Designing a minibinder for a rosid RNA ligase/cyclic nucleotide phosphodiesterase family protein

Target sequence: MEIPQGTSTPADKKHVYSVWAIPPEDVGGRLKRLMAGLASEFGGPQFEPHITVVGAIGLTEQDALEKFHSACDGLQAYTATVDRVATGTFFYQCVYLLLHPLPEVVEASAHCSGHFGYKSSTRKFNAIFHSSFSFMNSKRWVFLLLFYGFDFVDFGAYMSWIWEGVASKLIGRLLFGGKKCEVMRFVAFWECSGGTSLPVEPPFTYMPHLSLLYGDLTDDEKKEAQEKANILDESISGLSFPITRLALWKTDTEDLTLKSWKKIAECSLSPK

Starting binder: SFSEEIIDLLEKRIRALFDAKEQGDEQLIEEIELFYKPRLNKLFEKEGFSDKQSKAVFFFVDLLVF

Backbone model:
């Protein structure tokens, strides 16, 4: 008699979770009005004002809750300060408030990320890649070949297929869209057959932000949205507010409507 | 046979990765990958890419960005 193949229980299934710092109620209301003003003109889904402390990560709900409460127990309240309205190229960072990366803000994110293991586990590719590349007297593209499971016999055929099929179109689009320096670095690397120069790893930093608008706006639309945000709230730069609460949210990144997004837990941070 | 849909999505992913790398935000890099990789894999399956072809595209992006 065969033992039935067990089905995963809902508790065993992995979902996407994020850890958010929550602004005080008065600041939250102010930010909701700013966000609504932007959404009315530029579109985009509605979401709660927040600072991302730990970005989206795949966990079981039990693991996420345990890690969330563990992180909260060790963290004191801190202060966030707005630098300026900024724009980005990621759907969740289309138009946002850039926050000053003050030690308290950076330490809060590092503390929470450490409890989630996000940085050590989700960054294993980058850490292994850079560590191995630093200790190896070989080109980084050789390390990537081995990491992706290519042998040297396959290399030329797949790279020719990539170059003929997509690379020239992408390079053209990126040059037109203002990524000339990044593209020219790649072209130089490609022409040198993976040269001996090592990529310079920038210092790891956390860039704290509070998104105002999600979407895939054009550069012109982002500039307009940035200008509109400053008109809708003229004193937003320099705004300072306490962070006394964190929340754990279930944030399915495949759901662009955000209708499935929900708060799972909340904690109050210890007072200073 | 790279559809325009694949090329559009690759461009968006690459731009986001360049910006995250320039900012030095490694956590954001992982978030960007979590957002784009499932969407790209669905398009690759739709276009009939082999496992090696899909990995080659991701290899190319890693070379381009990192």
């Amino acid at each position: 008699m065969e033992i039935p193949q067990g089905t995963s229980t809902p508790a065993d299934k992995k979902h996407v979770y994020s850890v958010w710092a929550i602004p005080p109620e008065d600041v939250g209301g102010r930010l909701k009005r700013l966000m609504a003003g932007l959404a009315s003109e530029f579109g985009g889904p509605q979401f709660e004002p927040h600072i991302t402390v730990v970005g989206a990560i795949g966990l079981t709900e039990q693991d996420a809750l345990e890690k969330f409460h563990s992180a909260c127990d060790g963290l004191q309240a801190y202060t966030a300060t707005v630098d300026r309205v900024a724009t980005g190229t990621f759907f969740y960072q289309c138009v946002y408030l850039l926050l000053h990366p003050l030690p308290e803000v950076v330490e809060a994110s590092a503390h929470c990320s450490g409890h989630f293991g996000y940085k050590s586990s989700t960054r294993k590719f980058n850490a292994i890649f850079h560590s191995s590349f630093s200790f190896m007297n070989s080109k980084r593209w050789v390390f990537l070949l081995l990491f992706y499971g290519f042998d040297f016999v396959d290399f030329g055929a797949y790279m020719s297929w990539i170059w003929e099929g997509v690379a020239s179109k992408l390079i053209g689009r990126l040059l037109f869209g203002g990524k000339k320096c990044e593209v020219m670095r790649f072209v130089a690397f490609w022409e040198c057959s993976g040269g001996t120069s090592l990529p310079v790893e920038p210092p790891f930093t956390y860039m704290p932000h509070l998104s105002l608008l999600y979407g895939d706006l054009t550069d012109d639309e982002k500039k307009e949205a940035q200008e509109k945000a400053n008109i809708l709230d003229e004193s937003i730069s320099g705004l300072s507010f306490p962070i006394t609460r964190l929340a754990l949210w279930k944030t399915d990144t495949e759901d662009l409507t955000l209708k499935s997004w929900k708060k799972i837990a909340e904690c109050s941070l210890s007072p200073k | 046979s790279f559809s325009e849909e694949i090329i559009d999505l690759l461009e968006k992913r690459i731009r986001a990765l360049f910006d995250a790398k320039e900012q030095g935000d490694e956590q954001l890099i992982e978030e960007i990958e979590l957002f784009y990789k499932p969407r790209l894999n669905k398009l690759f399956e739709k276009e009939g890419f082999s496992d090696k072809q899909s990995k080659a595209v991701f290899f190319f992006v890693d070379l381009l960005v990192f």

Every structure and outcome here is computed, and none rests on a binding measurement.

1. Problem: What follows from changing F to M at position 18 and D to E at position 19, in the binder's first helix? Solution: Predicted binding is about the same, so the starting binder remains the working design. M18 rests against target K179 and E182, as F18 does. E19 keeps the hydrogen bond to target T89 and also reaches its backbone, but loses the salt bridge to K179, perhaps an even trade.

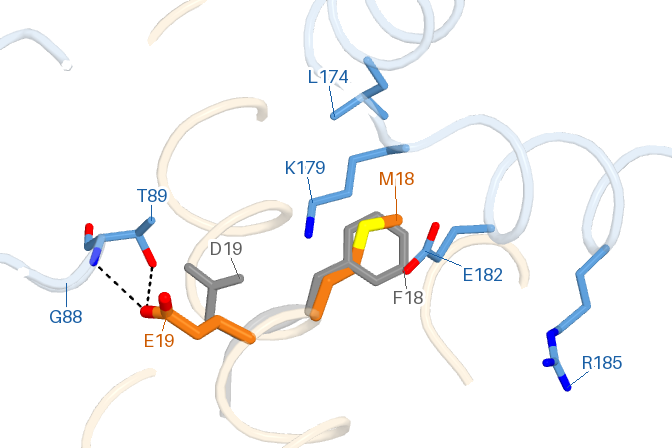
F to M at position 18 and D to E at position 19 near target T89, K179 and E182, with old side chains gray, new ones orange and target residues blue. Here and below, any dashes link polar atoms that lie close in one sampled model; the text goes by what most predictions agree on, which may be fewer bonds.

2. Problem: How does the binder fare with E to Q at position 26 and Q to M at position 27, in helix 2? Solution: This mutant is predicted to bind more tightly and becomes the working design. Q26 removes a negative charge near target E201 while staying against F204. M27 gives up hydrogen bonds to target G55, S113 and Y118 and lies against V54 and Y206. Less repulsion and better hydrophobic packing are both plausible causes, and the pair does not separate them.

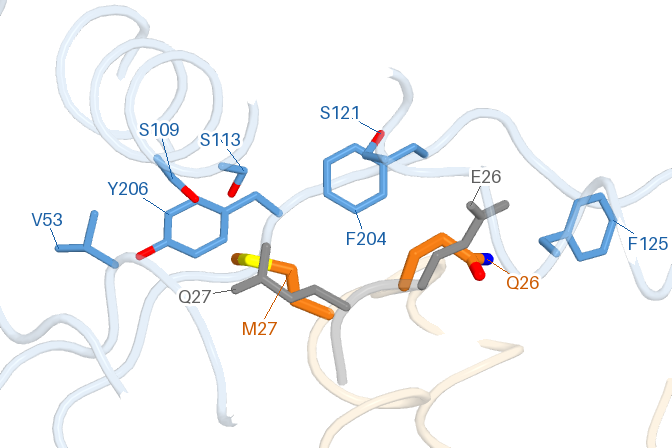
E to Q at position 26 and Q to M at position 27, with target V53, S113, F204 and Y206.

3. Problem: Does it matter if F changes to I at position 2, near the binder's N terminus, and F to L at position 60, in helix 3? Solution: The calculation finds little difference, and neither mutation is kept. I2 retains the contacts with target W161, G165 and V166, while L60 stays on I162 and A167 and exchanges F186 for V166. This hydrophobic surface seems to accept aliphatic side chains as well as rings.

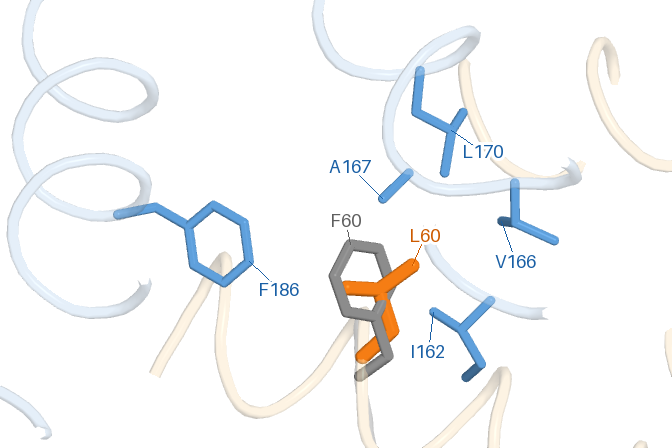
F to L at position 60, among target I162, V166, A167 and F186.

4. Problem: What is the effect of E to Y at position 31, in helix 2, with A to M at position 56, in helix 3? Solution: The pair is predicted to impair binding and is dropped. Y31 adds contacts with target A56, Y92 and T253, and M56 adds target F155 and I162. Elsewhere, binder L34 loses its packing against target I57, as does binder R39 against E254. The added bulk may disturb the seating of helix 2.

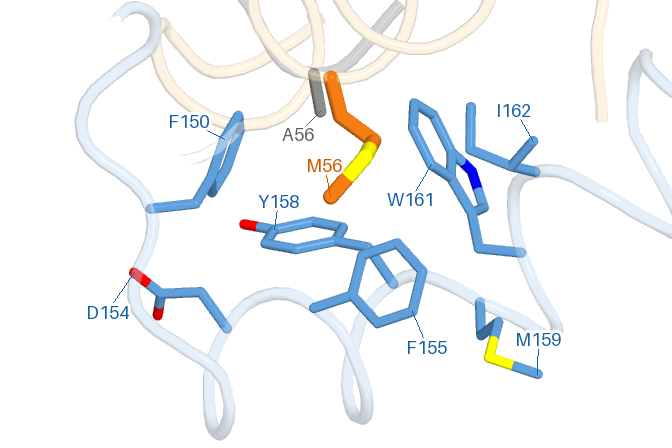
A to M at position 56, beside target F150, F155, Y158 and I162.

5. Problem: What happens with R to I at position 39, in helix 2, and V to L at position 57, in helix 3? Solution: Predicted binding is far weaker, and the working design stands. Beforehand, binder R39 hydrogen bonds to the backbone of target T253 and E254, and binder V57 touches target W161. An isoleucine side chain cannot form such bonds, but the mutant cannot be placed reliably on the target, so the cause remains uncertain.

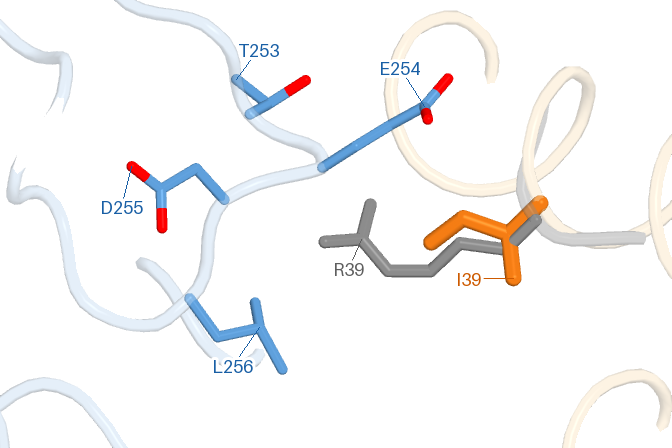
R to I at position 39, with target T253, E254 and L256.

6. Problem: How do F to M at position 35, in helix 2, and K to I at position 52, in helix 3, compare with the working design? Solution: They are strongly disfavored by the calculation and are discarded. Binder F35 normally sits among target F90, F91, Y92 and L256, while binder K52 forms a salt bridge with target D154. Removing a ring from that aromatic cluster could be costly, although there is no dependable model of the mutant complex to confirm it.

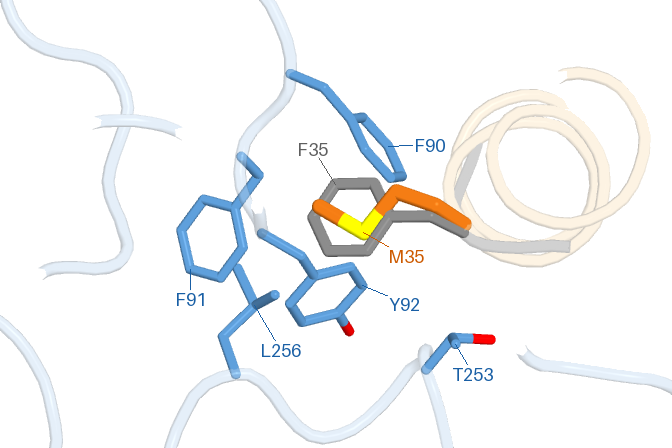
F to M at position 35, beside target F90, F91, Y92 and L256.

7. Problem: What comes of E to Y at position 11, in helix 1, and R to Y at position 39? Solution: The mutant is predicted to bind more weakly and is set aside. Y11 still touches target R173 but cannot form the salt bridge, and nearby binder R15 loses its hydrogen bonds to the target backbone. Y39 keeps the bonds to target T253 and E254 but no longer packs against E254 or L256. Either lost charge may contribute.

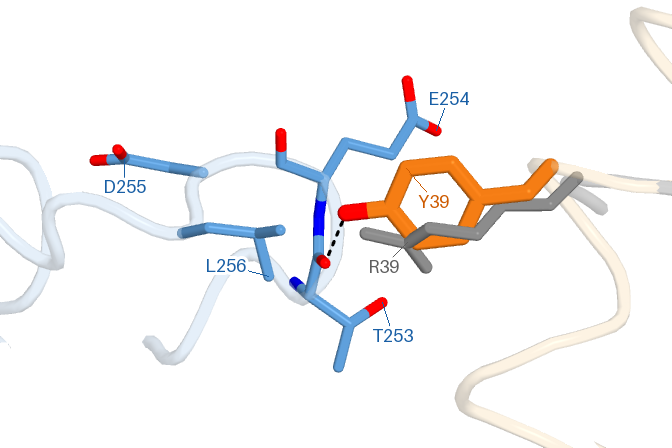
R to Y at position 39, next to target T253, E254, D255 and L256.

8. Problem: At the binder's C-terminal end, what do L to E at position 63 and F to R at position 66 do? Solution: They are predicted to impair binding, so neither carries forward. L63 only grazes target F186 and W190, whereas E63 brings a carboxylate against the nonpolar F186 and F189. Binder F66 has no consistent partner, but R66 lies near target R140. Both new charges appear poorly matched to their surroundings.

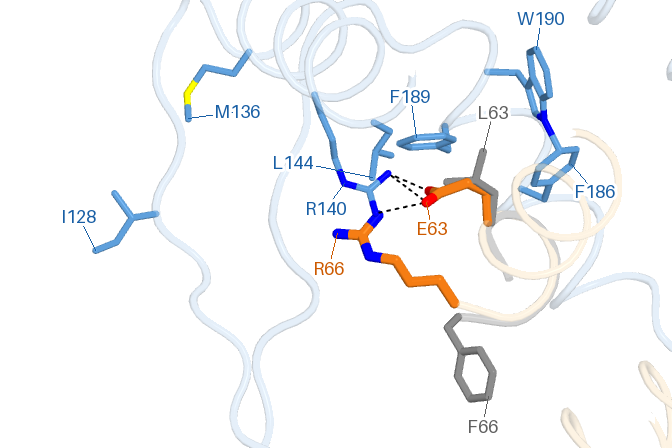
L to E at position 63 and F to R at position 66, with target R140, F186 and F189.

9. Problem: How does the design respond to I to L at position 32 and K to F at position 42, both in helix 2? Solution: Predicted binding is much weaker, and the mutant is rejected. L32 touches target F90 just as I32 does. F42 loses the lysine's salt bridge to target E254 and finds no lasting contact, while binder R39 loses its bond to the E254 backbone. The lost charge pair is the likelier cause.

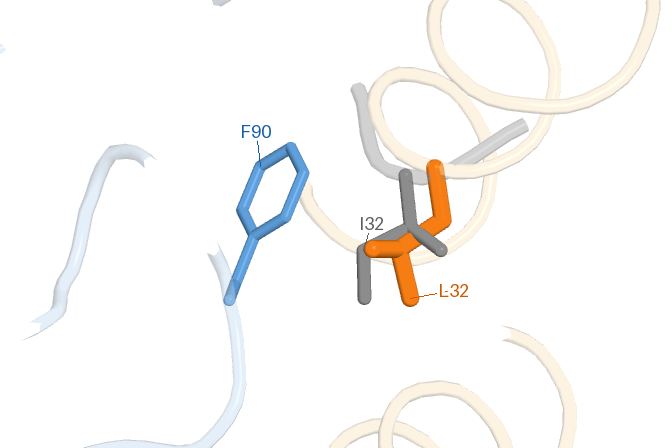
I to L at position 32, against target F90.

10. Problem: What results from E to L at position 31 and L to Y at position 34, midway along helix 2? Solution: The calculation disfavors the pair, leaving the working design unchanged. L31 adds contacts with target A56 and Y92. Y34 stays on target V16, A56 and I57 and gains hydrogen bonds with G58 and T253. Binder D19 loses its packing against target T89, but the contacts do not readily explain the decline.

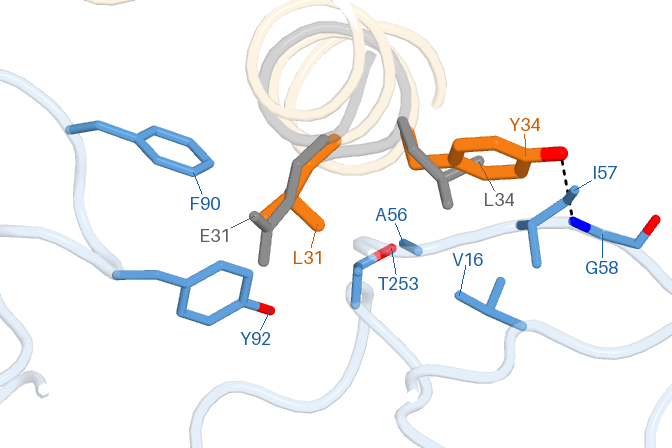
E to L at position 31 and L to Y at position 34, with target V16, A56, I57, F90 and Y92.

11. Problem: What about I to V at position 7, in helix 1, together with L to F at position 34? Solution: Predicted binding is stronger, and both mutations enter the working design. F34 preserves the contacts with target V16, A56 and I57 and extends to T253. The smaller V7 keeps target R173 but withdraws from V166 and K169. A ring that fills its site better is a reasonable explanation, though F34 is not tested alone.

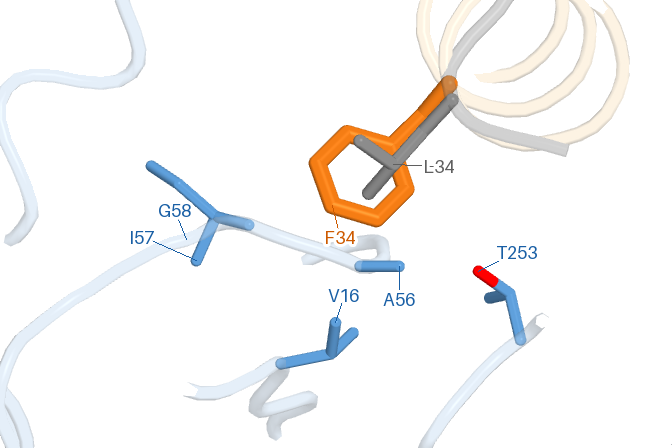
L to F at position 34, among target V16, A56, I57 and T253.

12. Problem: How does a mutant with D to R at position 19 and Y to M at position 36, in helix 2, perform? Solution: It is predicted to bind far more weakly and is not retained. Binder D19 hydrogen bonds to target T89 and pairs with K179, and binder Y36 leans on target F90. Neither replacement holds a steady contact. Target K179 may repel the arginine, and the missing ring against F90 may matter too.

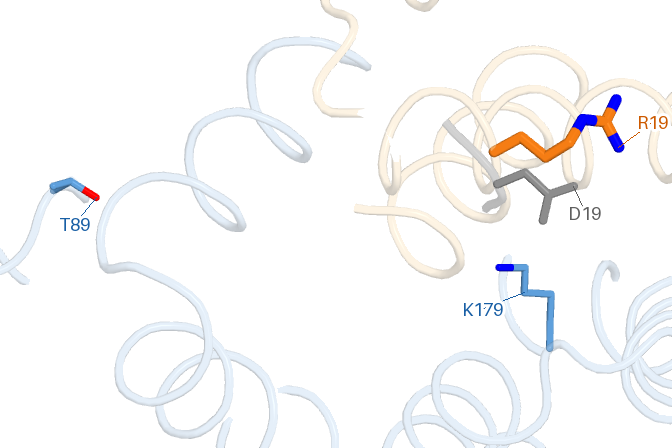
D to R at position 19, with target T89 and K179.

13. Problem: What happens when R to Y at position 39 is combined with K to R at position 52? Solution: The combination is predicted to impair binding and is left behind. R52 reproduces the lysine's contacts, including the salt bridge to target D154, and Y39 still bonds to the backbone of target T253. The contacts offer no clear reason, although losing a positive charge near target E254 would fit the earlier results at position 39.

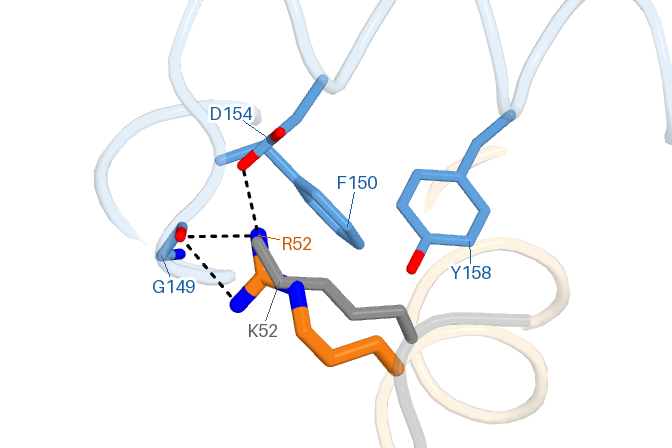
K to R at position 52, beside target G149, F150, D154 and Y158.

14. Problem: What do M to L at position 27 and K to L at position 52 bring? Solution: Predicted binding is essentially unchanged, and the working design stays. L27 keeps target Y206 but loses V53 and V54. L52 remains against target F150 and Y158 without the polar links to G149 and D154. That salt bridge therefore looks dispensable, which points tentatively to the loss of binder F35 as the trouble in mutant 6.

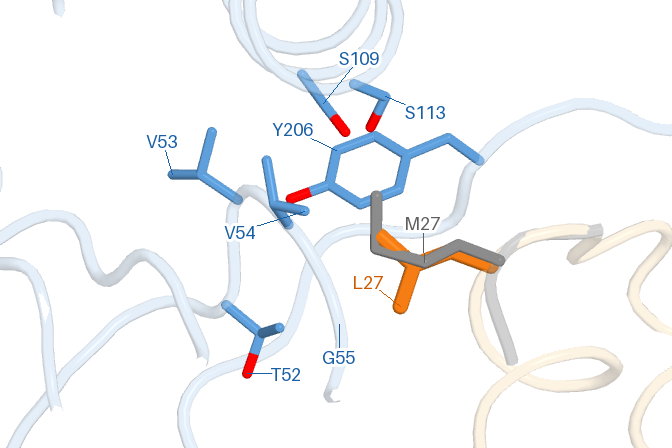
M to L at position 27, near target V53, V54 and Y206.

15. Problem: What is the outcome of M to R at position 27 with K to Y at position 42? Solution: The calculation heavily disfavors this mutant, and it is dropped. R27 hydrogen bonds to target S109 but leaves V53 and V54, carrying a charge into a partly hydrophobic site. Y42 forfeits the salt bridge to target E254. Mutant 9 shares that loss and the large decline, suggesting that binder K42 matters.

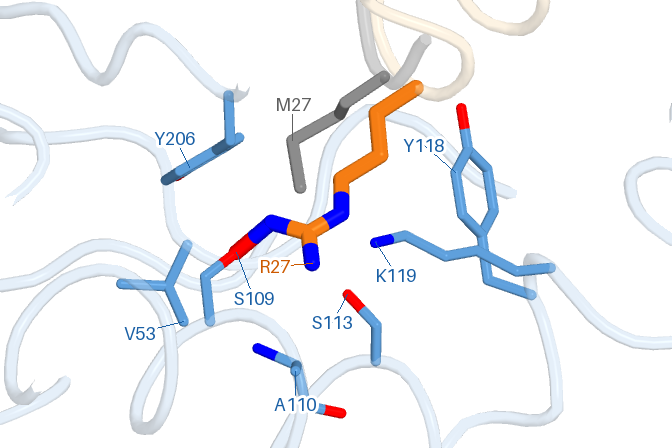
M to R at position 27, with target V53, S109, Y118 and Y206.

16. Problem: How do E to D at position 30 and K to E at position 37, both in helix 2, affect the design? Solution: They are predicted to improve binding and join the working design. D30 stays on target Y118 and trades the salt bridge with R123 for contact with S120 and a hydrogen bond to S121. Binder E33 also bonds to that serine. K37 only brushes target T122, and E37 has no stable partner. The shorter acid may suit this target segment, though the charge reversal could also contribute.

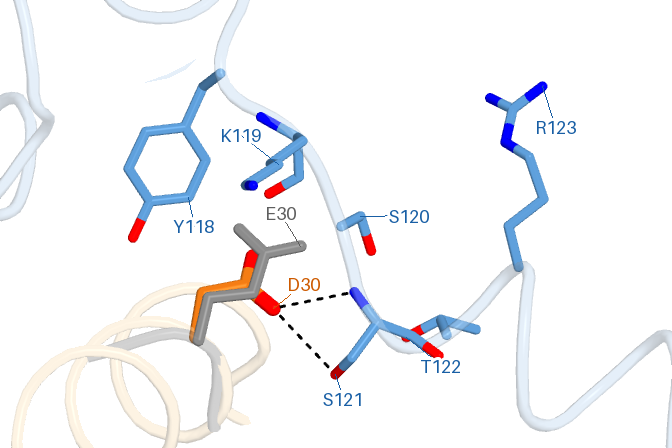
E to D at position 30, alongside target Y118, S120, S121 and R123.

17. Problem: What follows from D to A at position 30 and R to L at position 39? Solution: Predicted binding is weaker, so both mutations are discarded. A30 still touches target Y118 and S120 but loses the hydrogen bond to S121. L39 loses the bond to the backbone of target T253 and gains no steady contact. These missing polar interactions probably account for the decline.

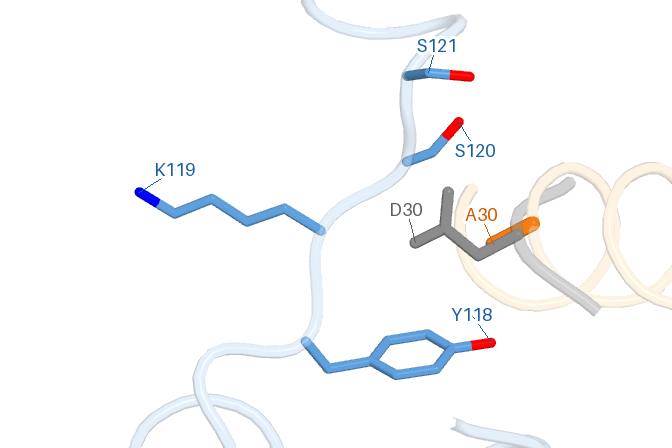
D to A at position 30, with target Y118, S120 and S121.

The best design combines mutants 2, 11 and 16, and so carries V7, Q26, M27, D30, F34 and E37. Its predicted binding is far stronger than that of the starting binder, and its interface is modelled with confidence.

Final binder: SFSEEIVDLLEKRIRALFDAKEQGDQMLIDEIEFFYEPRLNKLFEKEGFSDKQSKAVFFFVDLLVF

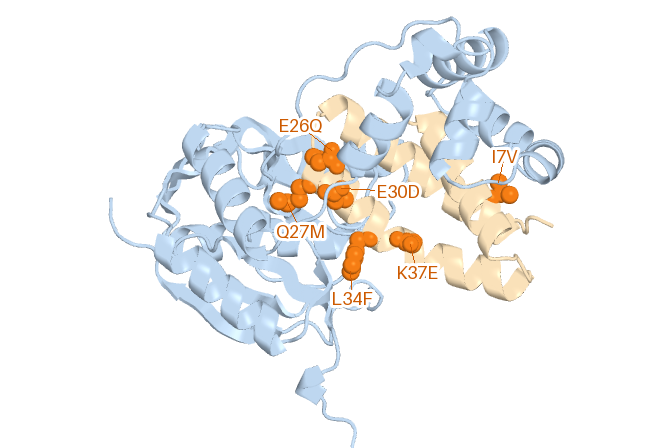
The whole final complex, with the target pale blue, the binder pale orange and side chains that differ from the start as orange spheres.

The predictions favor a binder that covers this target's hydrophobic patches and matches the polar groups around them. Because the mutations come in pairs, preferences at single positions are inferences. In helix 2, the favored pattern is a neutral residue at 26, a nonpolar chain at 27 against target Y206, and phenylalanine at 34 against target V16, A56 and I57. Binder F35 and Y36 supply rings around target F90. A short acid at 30 reaches target S121, glutamate at 31 bonds to the backbone of target A56, and binder R39 and K42 bring positive charges to target T253 and E254.

The other helices keep largely the same roles throughout. In helix 1, binder E4, D8 and E11 pair with target R173, binder L10 and I14 cover target L170, and an acid at 19 engages target T89. In helix 3, hydrophobic residues at 56, 57, 59, 60, 63 and 64 meet a surface that includes target L144, Y158, W161 and F186. Positions 2, 18, 52 and 60 appear to tolerate some aliphatic replacements.

The predictions disfavor every mutant that replaces binder E31, R39 or K42, as well as those that remove the ring at 35 or 36, put arginine at 19 or 27, or add charges at 63 and 66. They also argue against adding bulk merely to touch more of the target, as at positions 31 and 56, where extra contacts come with weaker predicted binding.